The target is a DUF4911 domain-containing protein from Desulfuromonadales.

Target sequence: MENTFEYRYFSLPPQDIAYLRFILESYDGLCFMRTLDNRSGVIEVAWPVSQRADAQQLLAALQEEITLYEIAPPEEIPPL

Starting nanobody, numbered sequentially along the chain: EVQLLESGGGEVQPGGSLRLSCAASGSSPSLYTDSWYRQAPGKQREWVSTIAPSGSTIYAESVKGRFTISRDNAKNTLYLQMSSLRAEDTAVYYCARLDLLRGSGEPARSYWGQGTLVTVKP

Structure prediction before any mutation:
């Protein structure tokens, strides 16, 4: 059995991207973020399946603090 | 449960300084993510600054170099030192504490204070 990752996509105000990266990365091994479009505020968040519950709960709490909308995966997703 | 109480707001001249405090109560470890937000009349709430459990800090671009977030874990108190204040800094300032209990199955929670008004006179 290998670890699998889940990928979710979000839109948020561009001025909050740095904050979101900071907070997500402050939880060791929980999830990983990359920015897909700085100007429009589109990001990708990935987590191992073993971390799904905690990662989803963190994102839900952050949606109470900042504007953060889950979106469908963009048509073009740059390779890592 | 967790309660947050802001203080230190008031009226100040442009270029002046204020120190806001946020006293937390309840049984709390020192491993929270604490933030300041502000809301000006007729505008949406805006993130200002955050301090992570590690003590690392981050600031909104609009306040970098003018505001400093800090935390005194012994007093369970969050601070925002504001300097070089401008008219656009006029807002109600709120503290927020994010509680994530990893592996617990419990919902993550953000706790909010009631706010303290900062007015920068024209």
């Amino acid at each position: 059995m290998e670890n699998t990752f889940e990928y979710r996509y979000f839109s948020l105000p561009p001025q909050d991207i740095a904050y979101l990266r900071f907070i997500l990365e402050s939880y060791d091994g929980l999830c990983f973020m990359r920015t897909l479009d700085n100007r429009s505020g589109v990001i990708e968040v990935a987590w191992p399946v073993s971390q799904r519950a905690d990662a989803q709960q963190l994102l839900a709490a952050l949606q109470e603090e900042i504007t953060l909308y889950e979106i469908a995966p963009p048509e073009e997703i740059p390779p890592l | 449960e967790v309660q947050l109480l802001e203080s230190g707001g008031g009226e100040v001249q442009p270029g002046g300084s204020l120190r806001l405090s946020c006293a937390a109560s309840g049984s709390s470890p020192s491993l929270y993510t604490d933030s300041w937000y502000r809301q000006a009349p007729g505008k949406q709430r805006e993130w200002v600054s955050t301090i992570a459990p590690s003590g690392s800090t981050i600031y909104a671009e609009s306040v970098k170099g003018r505001f400093t977030i800090s935390r005194d874990n012994a007093k369970n108190t969050l601070y925002l030192q504001m300097s070089s204040l401008r008219a656009e800094d006029t807002a109600v300032y709120y503290c927020a504490r994010l509680d994530l209990l990893r592996g617990s199955g419990e919902p993550a929670r953000s706790y909010w204070g009631q706010g303290t008004l900062v007015t920068v006179k024209p």

All structures and binding outcomes described here come from computation, not from experiment.

## Trial 1: I58W, L101H, A108D

Together, the binder mutations I58W, L101H and A108D are predicted to be severely damaging. In the starting design, I58 in CDR2 lies against the target's A18, Y19 and F22, while in CDR3 L101 grazes target D54 and A108 rests on target Q57. The variant has no reliable bound model, and no single mutation can be blamed. The starting design remains the incumbent, the best design so far and the basis of the next trial.

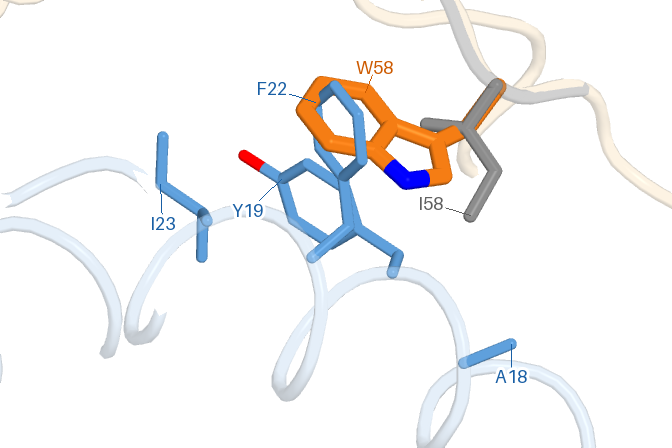
I58W laid onto the earlier pose beside target A18, Y19, F22 and I23, with the old side chain gray, the new one orange and target residues blue. In every panel, a dashed line is a polar contact in that particular model; a bond that most other predictions lack is treated as absent in the text.

## Trial 2: L98K, E106R, S110A

The CDR3 combination L98K, E106R and S110A is far inferior by the score and cannot be placed with confidence. Binder L98 normally meets the target's L58 and L62, S110 hydrogen-bonds to target E65, and E106 only brushes target Q57. Putting a charge among leucines and removing a bonding hydroxyl are both plausible costs.

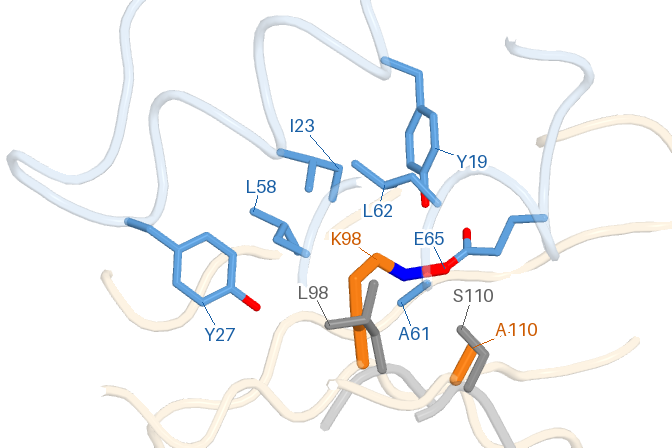
L98K and S110A amid target residues including L58, L62 and E65.

## Trial 3: S35L

For S35L, in CDR1, the predicted effect is strongly negative. The serine makes only marginal contact with the target's Y19 and E65, yet leucine leaves no dependable model of the complex. A lightly engaged residue need not have free space around it, and leucine may be too bulky here.

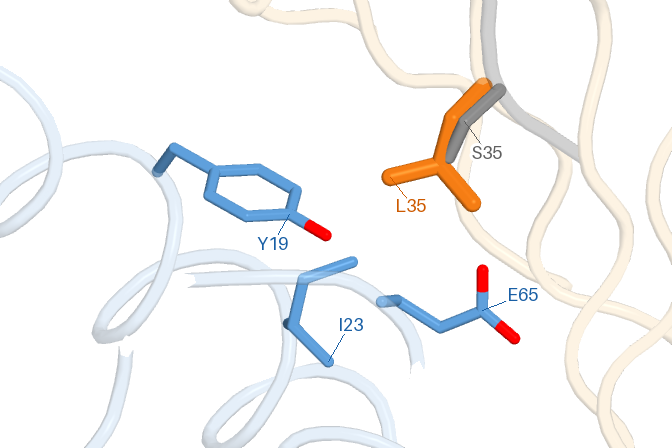
S35L beside target Y19, I23 and E65.

## Trial 4: I58W

On its own, I58W is predicted to diminish binding. Tryptophan keeps the contact with target F22 but exchanges A18 and Y19 for E25 and S26, farther along the helix. Binder T33 and A52 also gain target S26, and binder L98 gains target Y27. Meanwhile, framework Y37 loses its packing against target E65 and I66, and framework R45 its hydrogen bond to the target's E64 backbone. The large ring appears to shift the binder at the framework's expense.

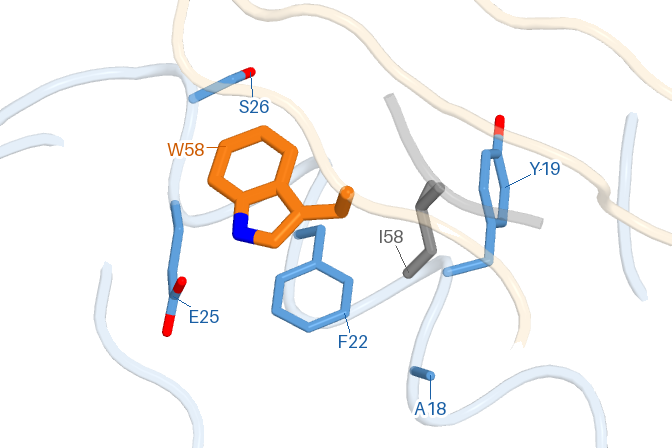
I58W with target A18, Y19, F22, E25 and S26.

## Trial 5: L100W, R102Y, S110Y

Introducing L100W, R102Y and S110Y into CDR3 is predicted to diminish binding sharply. In the incumbent, L100 touches the target's Y27 and L58, R102 hydrogen-bonds to target Q51 and the D28 backbone, and S110 bonds to target E65. Three aromatic replacements could crowd the interface and disturb its polar contacts, but no trustworthy pose emerges to show this.

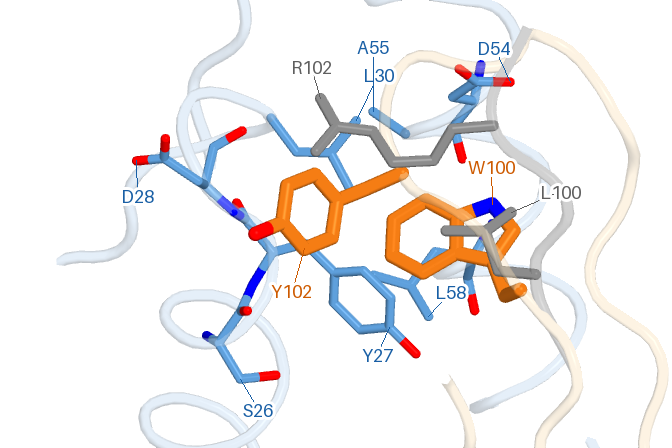
R102Y and L100W laid onto the earlier pose, near target Y27, D28, L30, D54 and L58.

## Trial 6: R102W

R102W alone is predicted to be highly damaging. Besides making hydrogen bonds, the arginine lies against the target's L30 and D54. Tryptophan offers ample surface but lacks the flexible stalk and donor-rich tip, which may be why the variant finds no convincing placement.

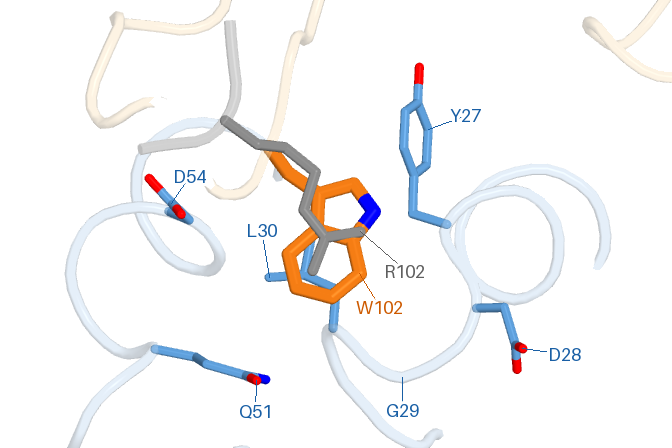
R102W among target Y27, D28, L30, Q51 and D54.

## Trial 7: S35T, I58K, R102K

The variant with S35T, I58K and R102K is inferior by the score. Binder T35 stays as marginal as the serine, while K58 retains target A18 and F22 but loses Y19. Binder K102 holds no steady contact, and R45 loses its bond to the target's E64 backbone. The cost cannot be divided among the mutations, but positive charge alone seems unable to preserve arginine's contacts.

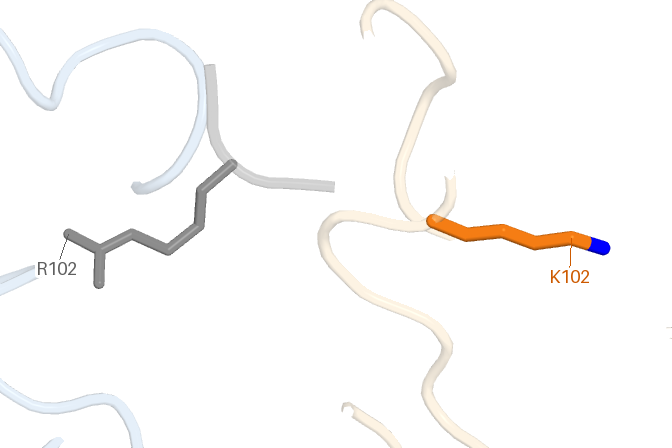
R102K with the old binder laid onto the new pose and no target residue close enough to draw.

## Trial 8: S110N

S110N is predicted to boost binding, and the variant becomes the incumbent. Asparagine preserves the hydrogen bond to target E65, adds one to the backbone of target A61, and lies against A61 and E64. Binder L100 also picks up target Q57. The amide reaches farther than a serine hydroxyl, which probably lets it engage more of this helix.

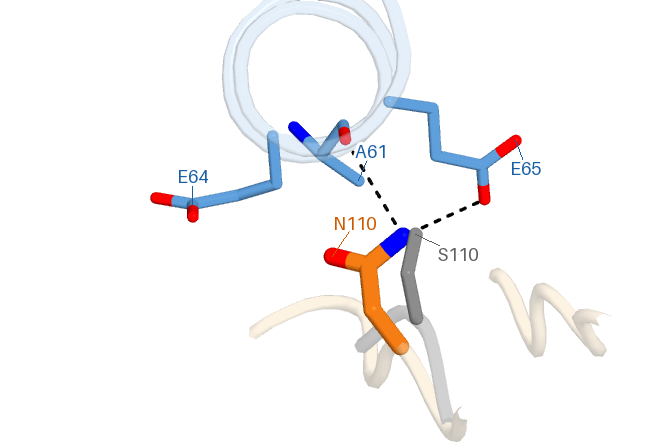
S110N beside target A61, E64 and E65.

## Trial 9: S28T, A52L, E106R

Adding S28T, A52L and E106R has a strongly negative predicted effect, with no reliable pose. Binder S28 has no steady partner and E106 scarcely reaches the target, whereas A52 in CDR2 sits directly against target F22. Crowding of that ring by leucine is a reasonable suspicion, though this trial does not isolate it.

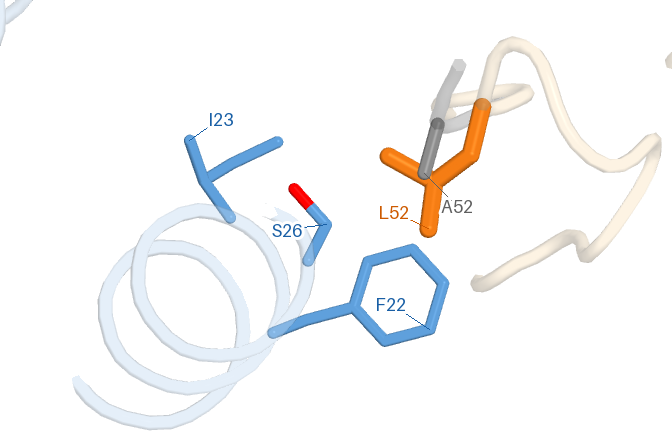
A52L beside target F22, I23 and S26.

## Trial 10: S35F, I58F, L100P

With S35F, I58F and L100P, the design is far inferior by the score, and its bound arrangement is uncertain. Rings replace the small serine near target Y19 and the isoleucine on target A18 and F22. Proline constrains the CDR3 backbone and removes a leucine that touches target Y27, Q57 and L58. Any of these changes could contribute.

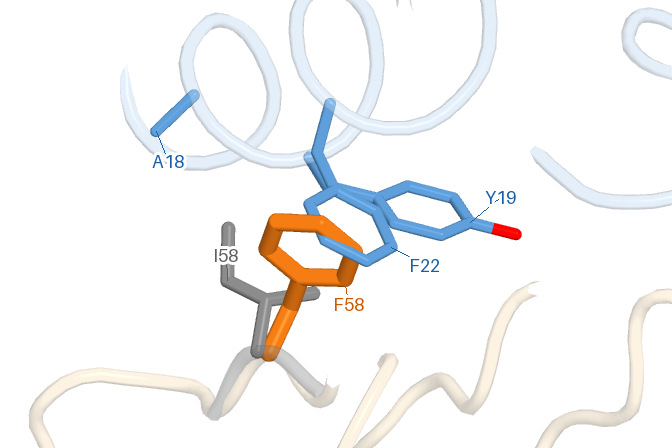
I58F laid onto the earlier pose, with target A18, Y19 and F22.

## Trial 11: R102H

R102H is predicted to diminish binding greatly, and it yields no credible complex. Histidine can form hydrogen bonds, but it is probably too short to bridge the target's D28 backbone and Q51 as arginine does. Taken with the other replacements, this suggests that the site depends on both arginine's reach and its guanidinium group.

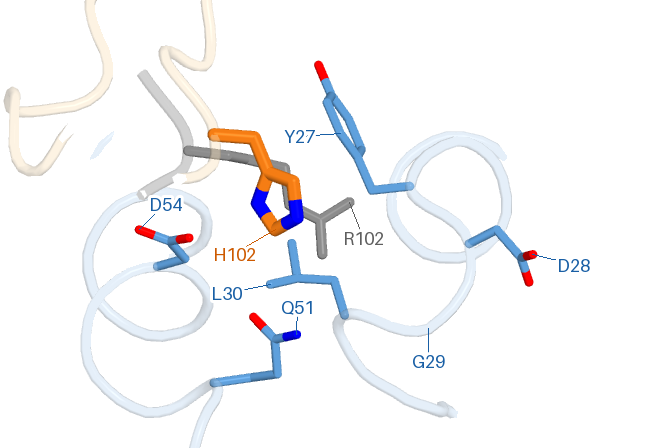
R102H among target Y27, D28, L30, Q51 and D54.

## Trial 12: E106R

Taken alone, E106R is predicted to be tolerated, with no clear gain, so the incumbent stays. Either side chain merely skims target Q57, although binder L100 loses its contact with that residue. The indifference to charge reversal points to S28T or A52L as a necessary part of the damage in trial 9.

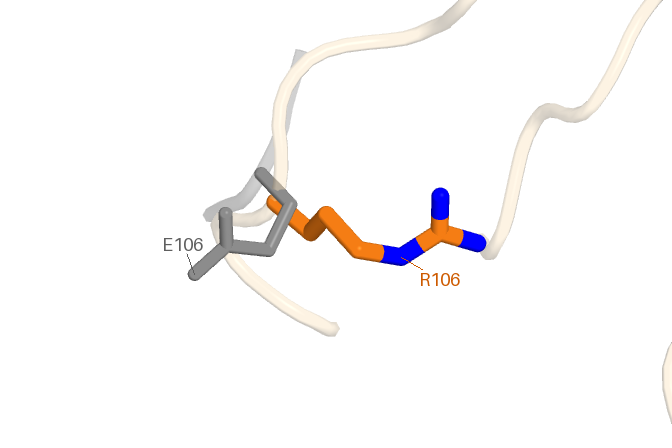
E106R, with no target residue near enough to draw.

## Trial 13: A108Y

The predicted effect of A108Y is negative. Alanine touches only target Q57, whereas tyrosine also reaches the target's Y27, D54 and L58 and hydrogen-bonds to D54. Binder L100 loses target Q57. The added contacts do not explain the result, though fitting a large ring here may strain CDR3.

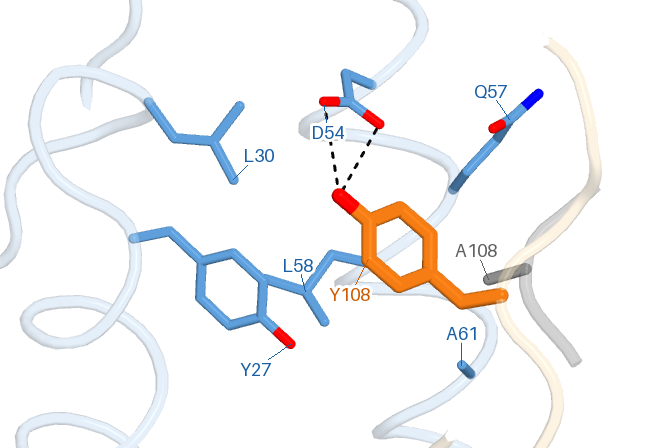
A108Y with target residues including Y27, D54, Q57 and L58.

## Trial 14: E106L

E106L is about level with the incumbent by the score and is not carried forward. Leucine, like glutamate, hardly meets target Q57. Acidic, basic and nonpolar residues behave alike here, as expected of a position that mostly faces solvent.

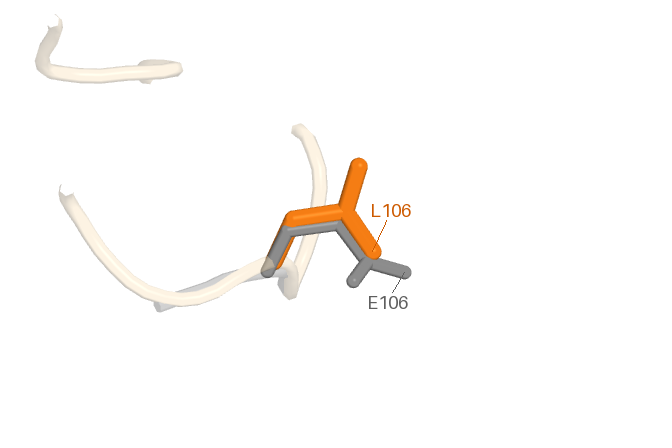
E106L, with no target residue within drawing distance.

## Trial 15: G103T

G103T is predicted to be severely damaging. The glycine's backbone hydrogen bond to target D54 disappears, and threonine makes no lasting contact in return. Neighbouring binder R102 loses the target's D28 backbone and L30, while binder L100 loses target Q57. Glycine allows backbone angles that a β-branched residue resists, so the mutation probably reshapes this part of CDR3.

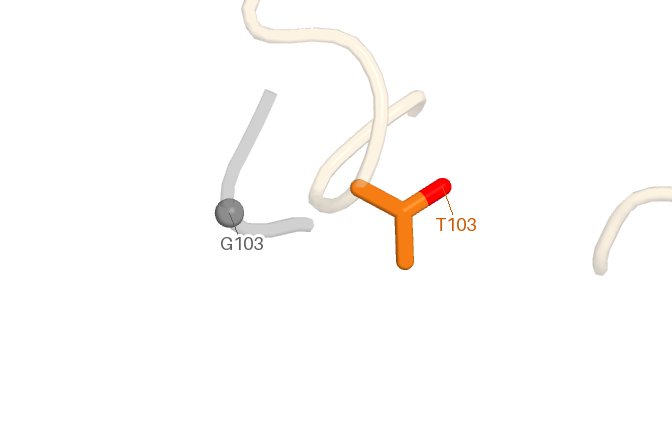
G103T with the old binder laid onto the new pose and no target residue close enough to show.

## Trial 16: T33H

T33H, in CDR1, is predicted to be advantageous and joins N110 in a new incumbent. Threonine offers a hydrogen bond to target Y27. Histidine keeps it, bonds to target S26 as well, and nestles against target I23 and Y27. Elsewhere, binder L98 gains target I23, while binder L100 and N110 lose target Q57 and E64, respectively. A flat ring with polar nitrogens seems well matched to this mix of hydroxyls and nonpolar surface.

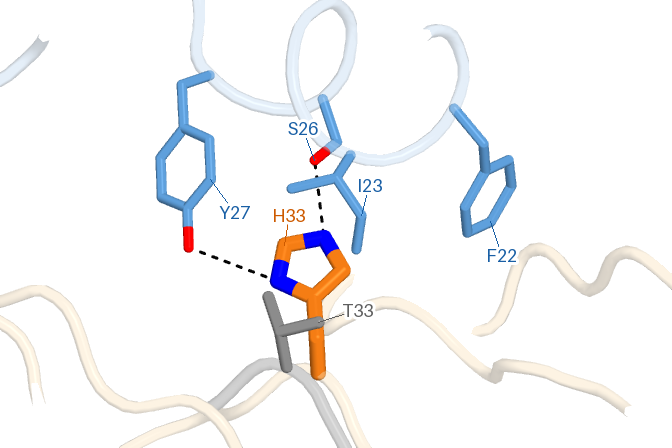
T33H beside target F22, I23, S26 and Y27.

## Trial 17: L100F

For L100F the predicted effect is neutral, leaving the incumbent in place. Phenylalanine retains the target's Y27 and L58 and extends to L30 and D54. However, binder L98 loses target L58, and binder N110 loses its hydrogen bond to target E65. The gains and losses may simply cancel.

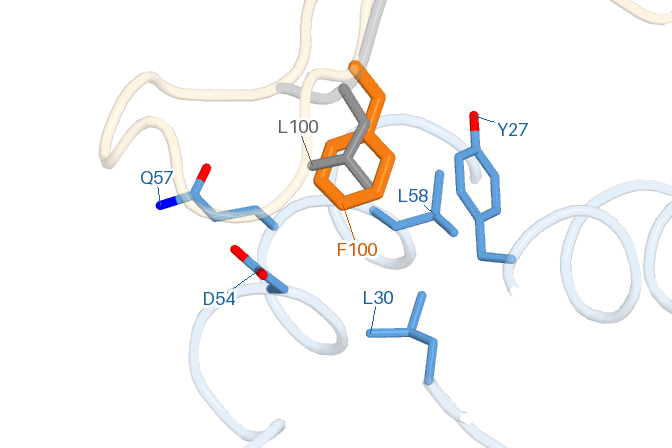
L100F among target Y27, L30, D54, Q57 and L58.

## Trial 18: D34N, L100F, N110T

The combination of D34N, L100F and N110T is superior by the score, and all three enter the incumbent. Binder F100 again covers target Y27, L30, D54 and L58. Binder T110 gives up target A61 but touches and hydrogen-bonds to target E65. Binder H33 gains target F22, and R102 loses its packing against target D54.

Because L100F alone is neutral, the gain seems to need at least one of its companions. Threonine may suit F100 by holding the bond that asparagine loses in trial 17. Binder position 34 has no steady target contact before or after, but an indirect contribution cannot be excluded.

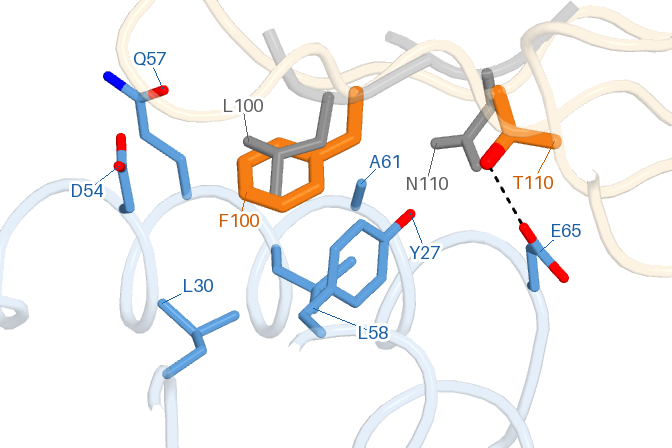
L100F and N110T with target residues including Y27, L30, D54, L58, A61 and E65.

## Trial 19: A108M

A108M is predicted to diminish binding and is not kept. Methionine touches target Q57 just as alanine does, so the contacts offer no explanation. Together with A108Y, the result suggests a preference for a small side chain.

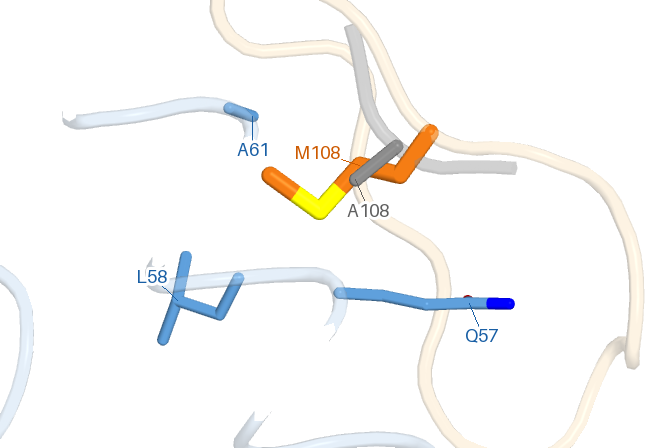
A108M beside target Q57, L58 and A61.

## The final design

The best design overall is that of trial 18, which is far superior to the start by the score and has a confidently predicted interface. It differs from the start by T33H, D34N, L100F and S110T.

Final sequence: EVQLLESGGGEVQPGGSLRLSCAASGSSPSLYHNSWYRQAPGKQREWVSTIAPSGSTIYAESVKGRFTISRDNAKNTLYLQMSSLRAEDTAVYYCARLDFLRGSGEPARTYWGQGTLVTVKP

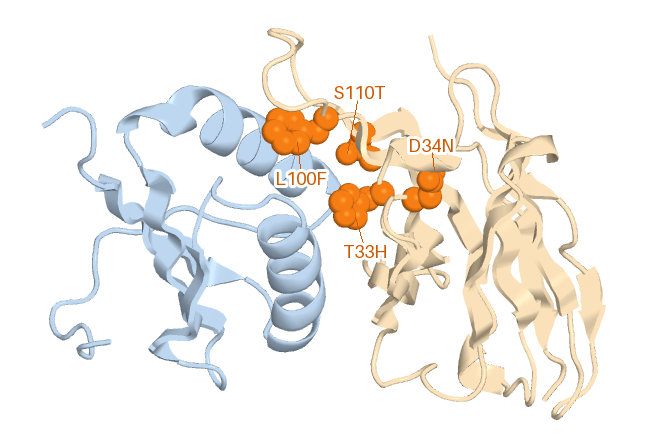
The final complex, with the target pale blue, the binder pale orange and the side chains that differ from the start as orange spheres.

## What this target wants

Along the target helix from A18 to S26, the predictions favor close nonpolar packing from binder W47, T50, A52, S56 and I58, mainly around target Y19 and F22. Histidine at binder position 33 adds packing together with hydrogen bonds to target S26 and Y27.

In CDR3, they favor leucine at 98 and leucine or phenylalanine at 100, covering target I23, Y27 and L58. Arginine at 102 links the target's D28 backbone and Q51, and glycine at 103 lets the loop's backbone bond to target D54. Around target E65, the favored designs keep framework Y37, R45 and W112, with a compact hydrogen-bond donor at 110: asparagine alongside L100, or threonine alongside F100 and N34.

The predictions argue against bulk at binder positions 35 and 108, tryptophan at 58, and replacing R102 or G103. Charge at 98, bulk at 52 and proline or tryptophan at 100 are also suspect, though only from combined mutations. Position 106 accepts very different side chains with little predicted consequence.